# Designing a nanobody against a bacterial hemoglobin

The target is hemoglobin from Pseudomonadota: MSEGVYQRIGGAATIDRVVESFYAAMETLPQAKTIRAMHADNLDGVKKVLKKYLSEWTGGPALYSPERGAPRMRQRHMGFSIDNAARDAWMACMDAALDAHIADLQARAELRAAMKKLADWMRNAE

The starting nanobody, numbered sequentially along its chain: QVQLQESGGGLVQAGGSLRLSCAASGRTDDIPLMGWYRQAPGKEREFVATINVLSATKYADSVKGRFTISRDNAKNTVYLQMNSLKPEDTAVYYCAAADYPGTSGLTSPSDYDYWGQGTQVTVSS

Structure prediction before any mutation:
């Protein structure tokens, strides 16, 4: 397989749509109320950061690490209680976004599996 | 706790090939970032290649086109296929791993938490 996940899902355009849809789901899903409340009213900043991270993480342009270093995401979320319900809500929002915007079923499955591990990593054991 | 075991080093003539393997144990299927570094005598440890859980890769300029990193996620094993070897490639090759969801842009040794004992690669002219 010569192409990475970034190219296979459609690159920057797809990541843009996934991140926008992810946060839109966070606004509307009842189980996401708690994680939405952890964010400021304006989501523009977190959307930009997540788009940069996902670009680099999937093998696209290295937009994240030159600005922010290693993605020590648990340190960046230390002021929040991230429990199993929060992780599951995060994945519900992400699953909806992936299903809506990624047509390549194999690439979608690979990304979903990796996203589950990412979400689990963000738990701080509560 | 992750333990890394390299294998596949040895003596090879210039122009030849070797394949290094690094098996991770202690945890399976959840090593998010793995890579290869090398250290020649009298030099600092240098980045060779890295690969994350999504197979996003990065290579040092000195090895691009000759070396290929790959991984088998089911076995938490990373490989380094080394082709067109040169005497300048002679070094101890170290496997490295990080237990956070890193990207292939992370090439500093300080970005990695676990290291193997290394395997010697010697390329004769």
């Amino acid at each position: 397989m010569s192409e990475g996940v970034y190219q296979r899902i459609g690159g920057a355009a797809t990541i843009d749509r996934v991140v926008e849809s992810f946060y839109a789901a966070m606004e509307t899903l009842p189980q996401a109320k708690t994680i939405r409340a952890m964010h400021a009213d304006n989501l523009d900043g977190v959307k930009k950061v997540l788009k940069k991270y996902l670009s680099e993480w999937t093998g696209g342009p290295a937009l994240y690490s030159p600005e922010r270093g290693a993605p020590r995401m648990r340190q960046r979320h230390m002021g929040f209680s991230i429990d199993n319900a929060a992780r599951d809500a995060w994945m519900a929002c992400m699953d909806a976004a992936l299903d809506a915007h990624i047509a390549d079923l194999q690439a979608r499955a690979e990304l979903r599996a990796a996203m589950k591990k990412l979400a689990d990593w963000m738990r701080n054991a509560e | 706790q992750v333990q890394l075991q390299e294998s596949g080093g040895g003596l090879v003539q210039a122009g030849g090939s070797l394949r290094l393997s690094c098996a991770a144990s202690g945890r399976t299927d959840d090593i998010p970032l793995m890579g290869w570094y090398r250290q020649a005598p009298g030099k600092e440890r240098e980045f060779v290649a890295t690969i994350n859980v999504l197979s996003a890769t990065k290579y040092a300029d000195s090895v691009k086109g000759r070396f290929t990193i790959s991984r088998d996620n089911a076995k938490n094993t990373v490989y380094l296929q080394m082709n067109s070897l040169k005497p300048e490639d002679t070094a101890v090759y170290y496997c490295a791993a990080a237990d956070y969801p890193g990207t292939s842009g992370l090439t500093s040794p300080s970005d990695y938490d676990y290291w193997g004992q290394g395997t010697q690669v010697t390329v004769s002219s």

Every structure and binding verdict here is a computed prediction, with no experiment behind it.

## 1. V53I/Y100L

The binder's V53, in CDR2, rests on target W57, while Y100, in CDR3, lies against target A70, P71, R72 and W121. What verdict would you give V53I/Y100L?

Neutral; predicted binding is flat. I53 adds target K117 and L100 loses A70, so a gain and a loss may cancel. The starting design remains the running best.

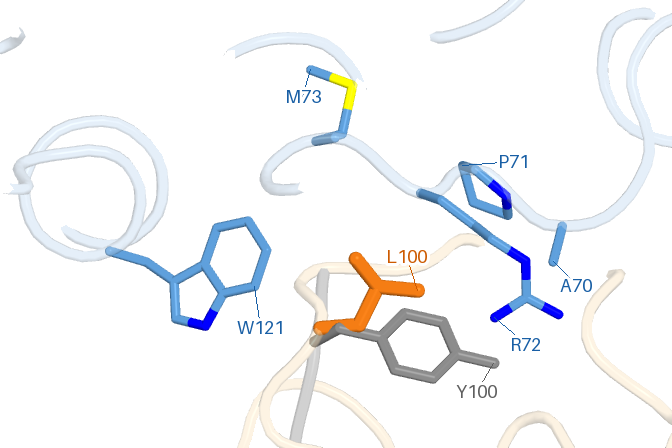
Y100L with target A70, P71, R72, M73 and W121, the old side chain gray, the new orange and the target's residues blue. These views use one predicted model apiece and draw its polar contacts as dashes; the text goes by what most predictions agree on, which may be fewer bonds.

## 2. D29I

The binder's D29, in CDR1, has no lasting contact with the target. If we introduce D29I, should we expect improvement?

No, expect no meaningful change. I29 finds no partner either, and although neighbouring D30 now meets target K117, that seems to add little.

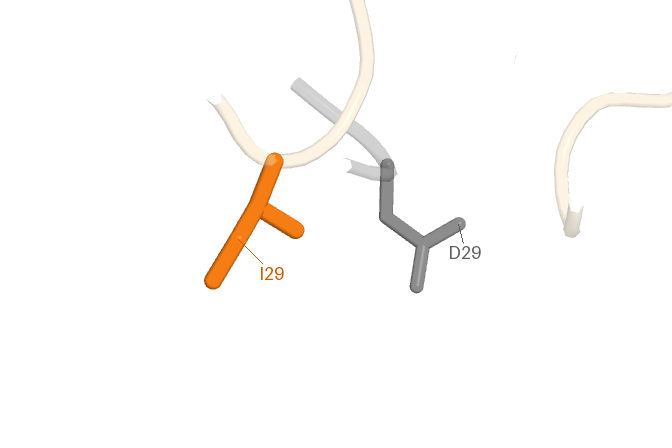
D29I, with the old binder overlaid on the new pose and no target residue near enough to draw.

## 3. D29M

Suppose flexible methionine replaces that same unengaged aspartate. Is binding preserved, improved or reduced following D29M?

Preserved, the prediction says. M29 does not settle against the target, so its hydrophobic chain probably has nothing to bury.

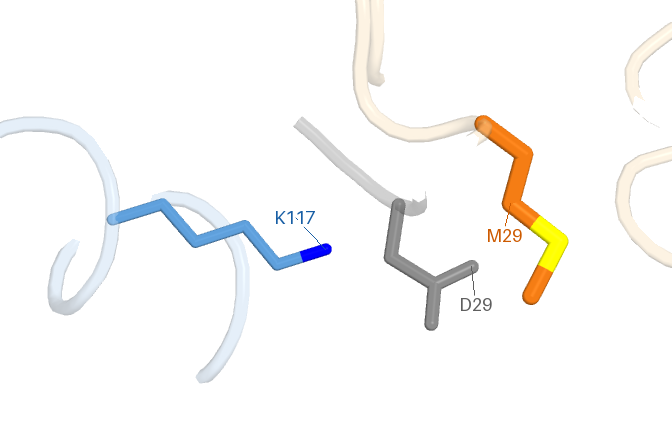
D29M with target K117.

## 4. N52E

The binder's N52, in CDR2, hydrogen-bonds to the backbone of target W57. Up, down or flat: how does N52E affect binding?

Predicted binding goes far down, and the candidate cannot be placed reliably on the target. Glutamate is longer, charged and lacks the amide's hydrogen-bond donor, so it probably cannot keep that link.

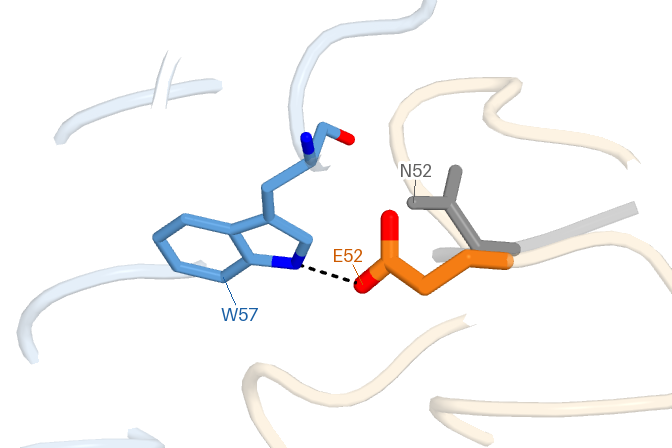
N52E with target W57.

## 5. D29R

D29R reverses the charge of the binder's D29, which has no steady target partner. Does binding drop?

No, it is predicted to hold steady. R29 forms a salt bridge with target D120 but also sits near the positive target R123, so repulsion may offset the attraction.

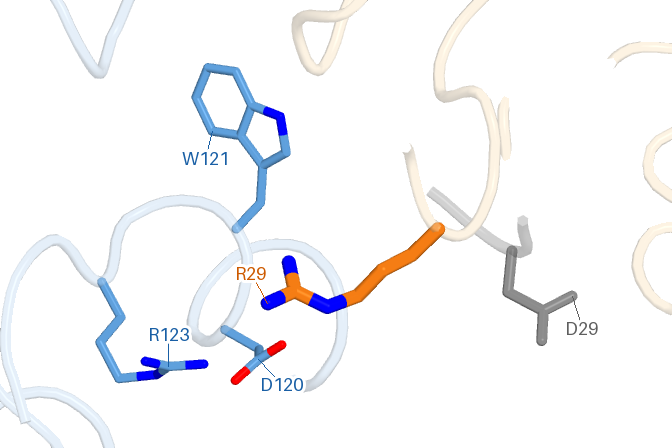
D29R with target D120, W121 and R123, the old binder overlaid on the new pose.

## 6. P101L

The binder's P101, in CDR3, sits against target L118 and W121, and its backbone hydrogen-bonds to target Y53. What is your verdict on P101L?

Unfavourable; predicted binding goes down. L101 keeps the hydrogen bond and L118 but loses W121. Proline's ring probably suits the flat tryptophan better, and may also stiffen the loop.

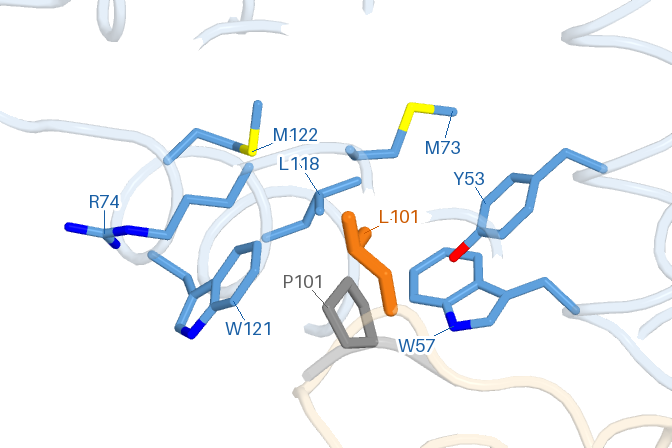
P101L with target Y53, W57, M73, R74, L118, W121 and M122.

## 7. L54W/D99L

The binder's L54, in CDR2, nestles against target W57, T58 and A114; D99, in CDR3, only grazes target W121. Should we expect L54W/D99L to improve the binder?

No, expect a decline. W54 adds target V5, E110 and L111, L99 still grazes W121, and binder Y100 loses target R72. Tryptophan may be too bulky, or the aspartate may support CDR3; this pair cannot tell us which.

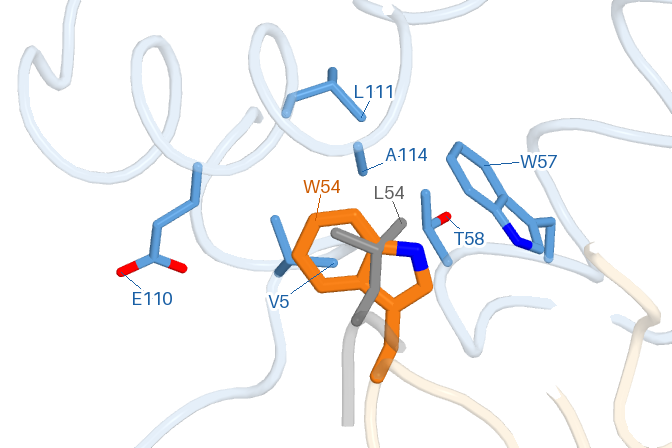
L54W with target V5, W57, T58, E110, L111 and A114.

## 8. D29N

D29N removes the charge from the binder's unpartnered D29 while keeping its shape. Is binding improved, reduced or preserved?

Modelled binding is preserved. N29 also lacks a stable target contact, suggesting that the negative charge here matters little.

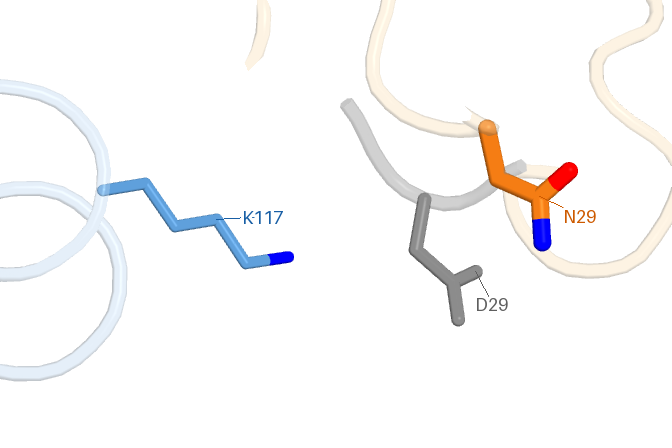
D29N with target K117.

## 9. N52V

N52V puts a small hydrophobic residue where the binder hydrogen-bonds to the backbone of target W57. Does binding go up, go down or stay flat?

Sharply down in the prediction, with no convincing bound arrangement. Valine's side chain cannot hydrogen-bond, which probably leaves the target backbone without its partner.

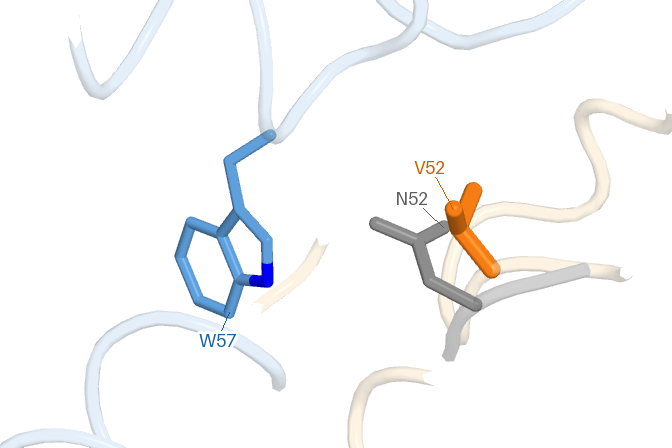
N52V with target W57.

## 10. L54K/D99V

Recall that binder L54 touches target W57, T58 and A114, while D99 brushes target W121. Judge L54K/D99V: does binding drop?

Yes, predicted binding drops steeply, and no dependable complex emerges. Burying lysine's charge in a largely nonpolar patch is a plausible cause, though the change at 99 may contribute.

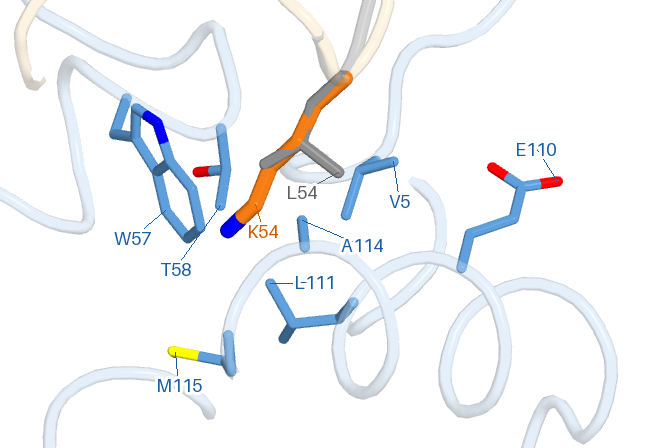
L54K overlaid on the earlier design's pose, with target V5, W57, T58, E110, L111, A114 and M115.

## 11. N52Y

N52Y offers an aromatic ring and a hydroxyl in place of the binder amide that bonds to target W57's backbone. What verdict would you give?

Strongly unfavourable; predicted binding falls far, and the candidate's placement becomes uncertain. With glutamate and valine faring similarly, the site appears to need asparagine's short reach and hydrogen bonding together.

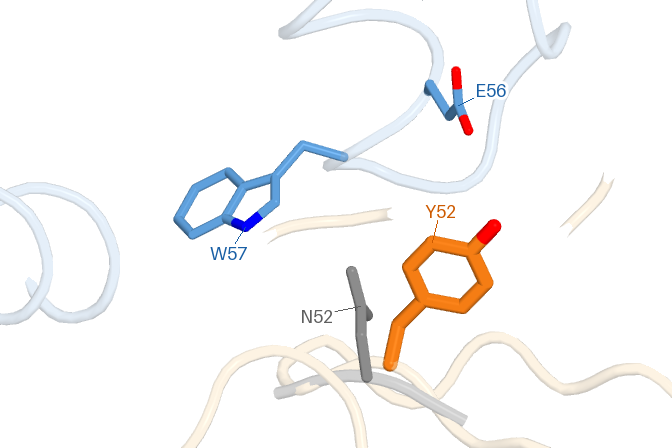
N52Y with target E56 and W57.

## 12. T103V

The binder's T103, in CDR3, touches target Y53, E56 and W57 and hydrogen-bonds to E56. If T103V swaps its hydroxyl for a methyl, should we expect improvement?

Yes, improvement is expected, and this candidate becomes the running best. V103 gives up the hydrogen bond but keeps all three neighbours and adds target Y64, while binder Y100 loses target R72. These aromatic surroundings seem to prefer a nonpolar group of similar size.

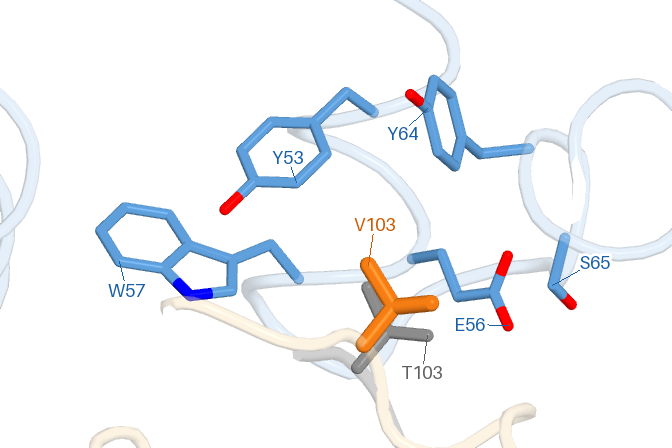
T103V with target Y53, E56, W57, Y64 and S65.

## 13. V53I

With V103 in place, V53I lengthens the binder valine that rests on target W57. Is binding preserved, improved or reduced?

Improved, by prediction, so V53I joins the running best. I53 keeps W57 and reaches target K117, plausibly along lysine's hydrocarbon stem. Earlier, Y100L may have masked this benefit, although that candidate also lacked V103.

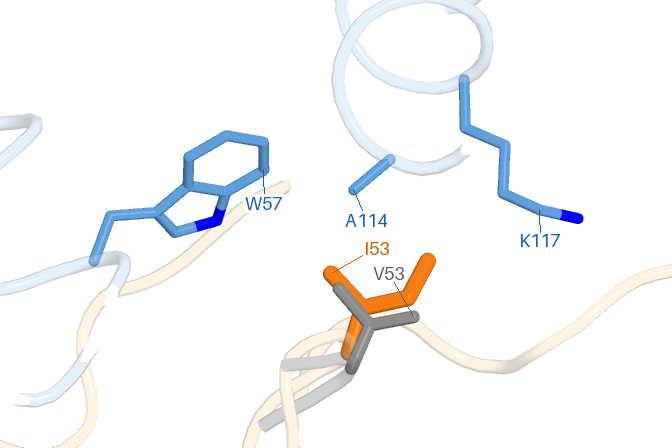
V53I with target W57, A114 and K117.

## 14. V103L

The binder's V103 sits among target Y53, E56, W57 and Y64. Up, down or flat: what does V103L do to binding?

Down, as modelled. L103 retains those neighbours and adds target P71, so lost contacts do not explain it. Compact, beta-branched valine may simply fit with less strain.

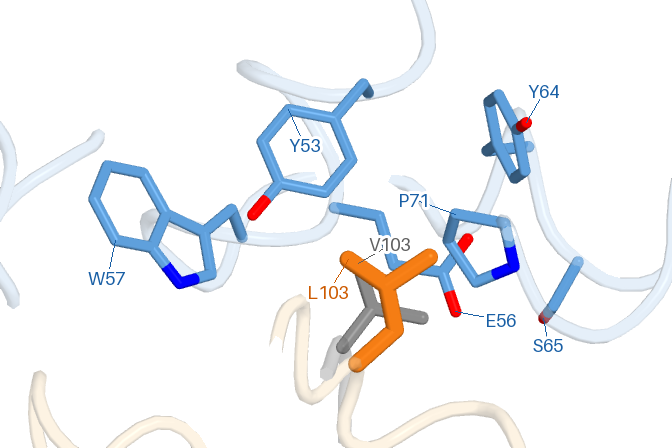
V103L with target Y53, E56, W57, Y64, S65 and P71.

## 15. G102Q

The binder's G102, in CDR3, only skims target W57. Judge G102Q: does binding drop?

Yes, computed binding drops heavily. Q102 makes only glancing contact with target Y53, W57, A70 and P71, and binder P101 loses its backbone hydrogen bond to Y53. A side chain here probably displaces the loop.

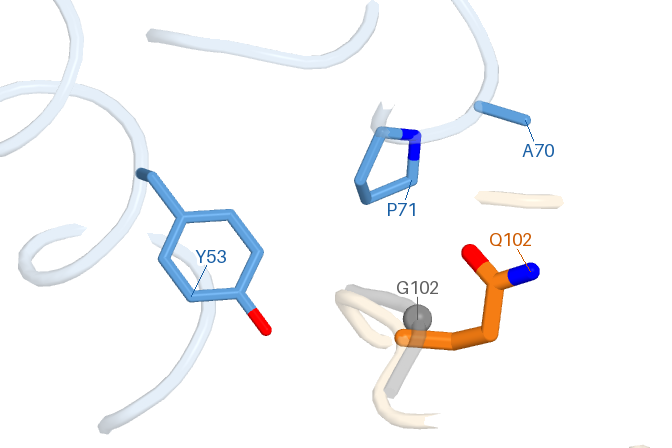
G102Q with target Y53, A70 and P71.

## 16. Y100N/D113E

In the running best, Y100 lies against target R72 and W121, while D113, also in CDR3, has no regular target contact. What verdict does Y100N/D113E deserve?

Unfavourable; predicted binding declines. N100 keeps only W121, and E113 remains unengaged. Losing tyrosine's broad surface is the likelier cause, but neither change is tested alone.

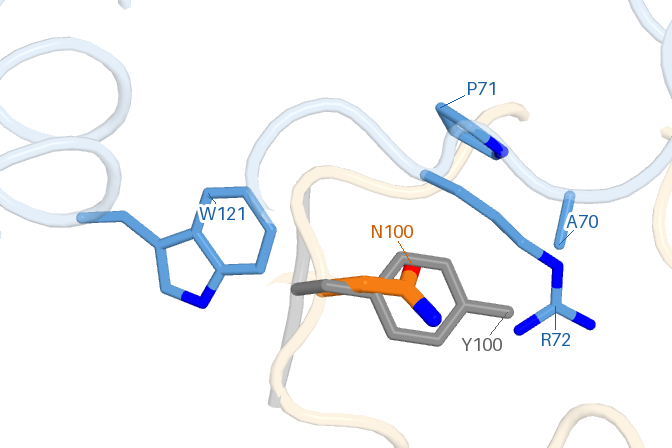
Y100N with target A70, P71, R72 and W121.

## 17. D29I/P32F

Neither D29 nor P32, both in the binder's CDR1, touches the target consistently. If we introduce D29I/P32F, should the binder improve?

Yes, improvement is predicted, and both changes enter the running best. Neither new side chain makes steady contact, but binder I31 now lies against target K117, L118 and W121, suggesting a reshaped loop. D29I alone is neutral in the starting design, so the gain may come from P32F or from the combination.

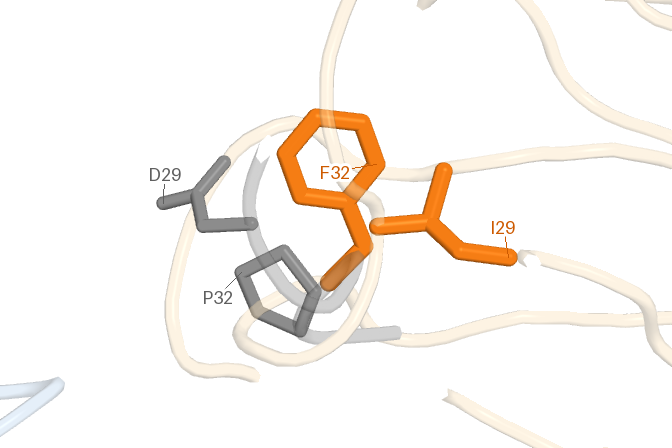
D29I/P32F, with the old binder overlaid on the new pose and no target residue near enough to draw.

## 18. G102I

The binder's G102 now lightly brushes target W57 and P71. Is binding preserved, improved or reduced following G102I?

Greatly reduced, the prediction says. I102 presses on target P71 and binder V103 picks up target Y64, but binder L106 loses target S65 and G69. Polar and hydrophobic replacements both fare badly, suggesting that the loop needs glycine's small size or backbone freedom.

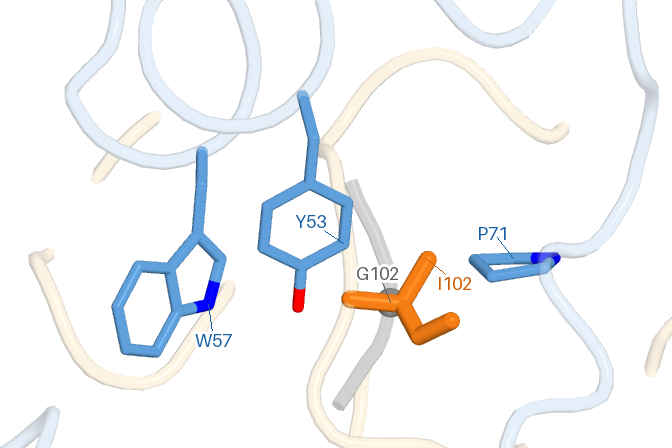
G102I with target Y53, W57 and P71.

## What this target wants

The best design carries D29I/P32F/V53I/T103V and is predicted to bind far better than the start: QVQLQESGGGLVQAGGSLRLSCAASGRTIDIFLMGWYRQAPGKEREFVATINILSATKYADSVKGRFTISRDNAKNTVYLQMNSLKPEDTAVYYCAAADYPGVSGLTSPSDYDYWGQGTQVTVSS

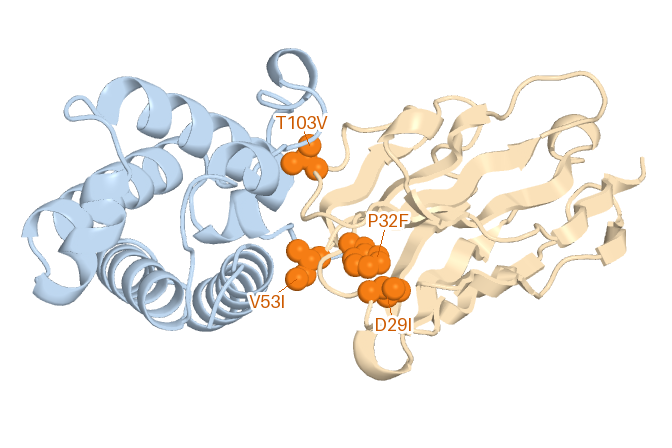
The final complex, target pale blue and binder pale orange, with side chains that differ from the start as orange spheres.

The predictions favour closely fitted nonpolar packing around target W57 and W121, secured by hydrogen bonds involving backbone atoms. In CDR2, they favour N52 for its bond to W57's backbone, followed by aliphatic I53 and L54, which together cover target W57, T58, L111, A114 and K117.

In CDR3, they favour a sizeable side chain at 100 against target P71 and W121, proline at 101, glycine at 102 and compact valine at 103. The backbones of binder P101 and G105 bond to target Y53 and E56 respectively, and binder L106 covers target S65, G69 and A70.

In CDR1, they favour a loop that brings I31 onto target K117, L118 and W121, with binder D30 forming a salt bridge to K117. Position 29 alone makes little difference.

The predictions argue against replacing binder N52, P101 or G102, or enlarging V103. Less certainly, since the evidence comes from paired changes, they also discourage bulk or charge at 54 and a small polar residue at 100.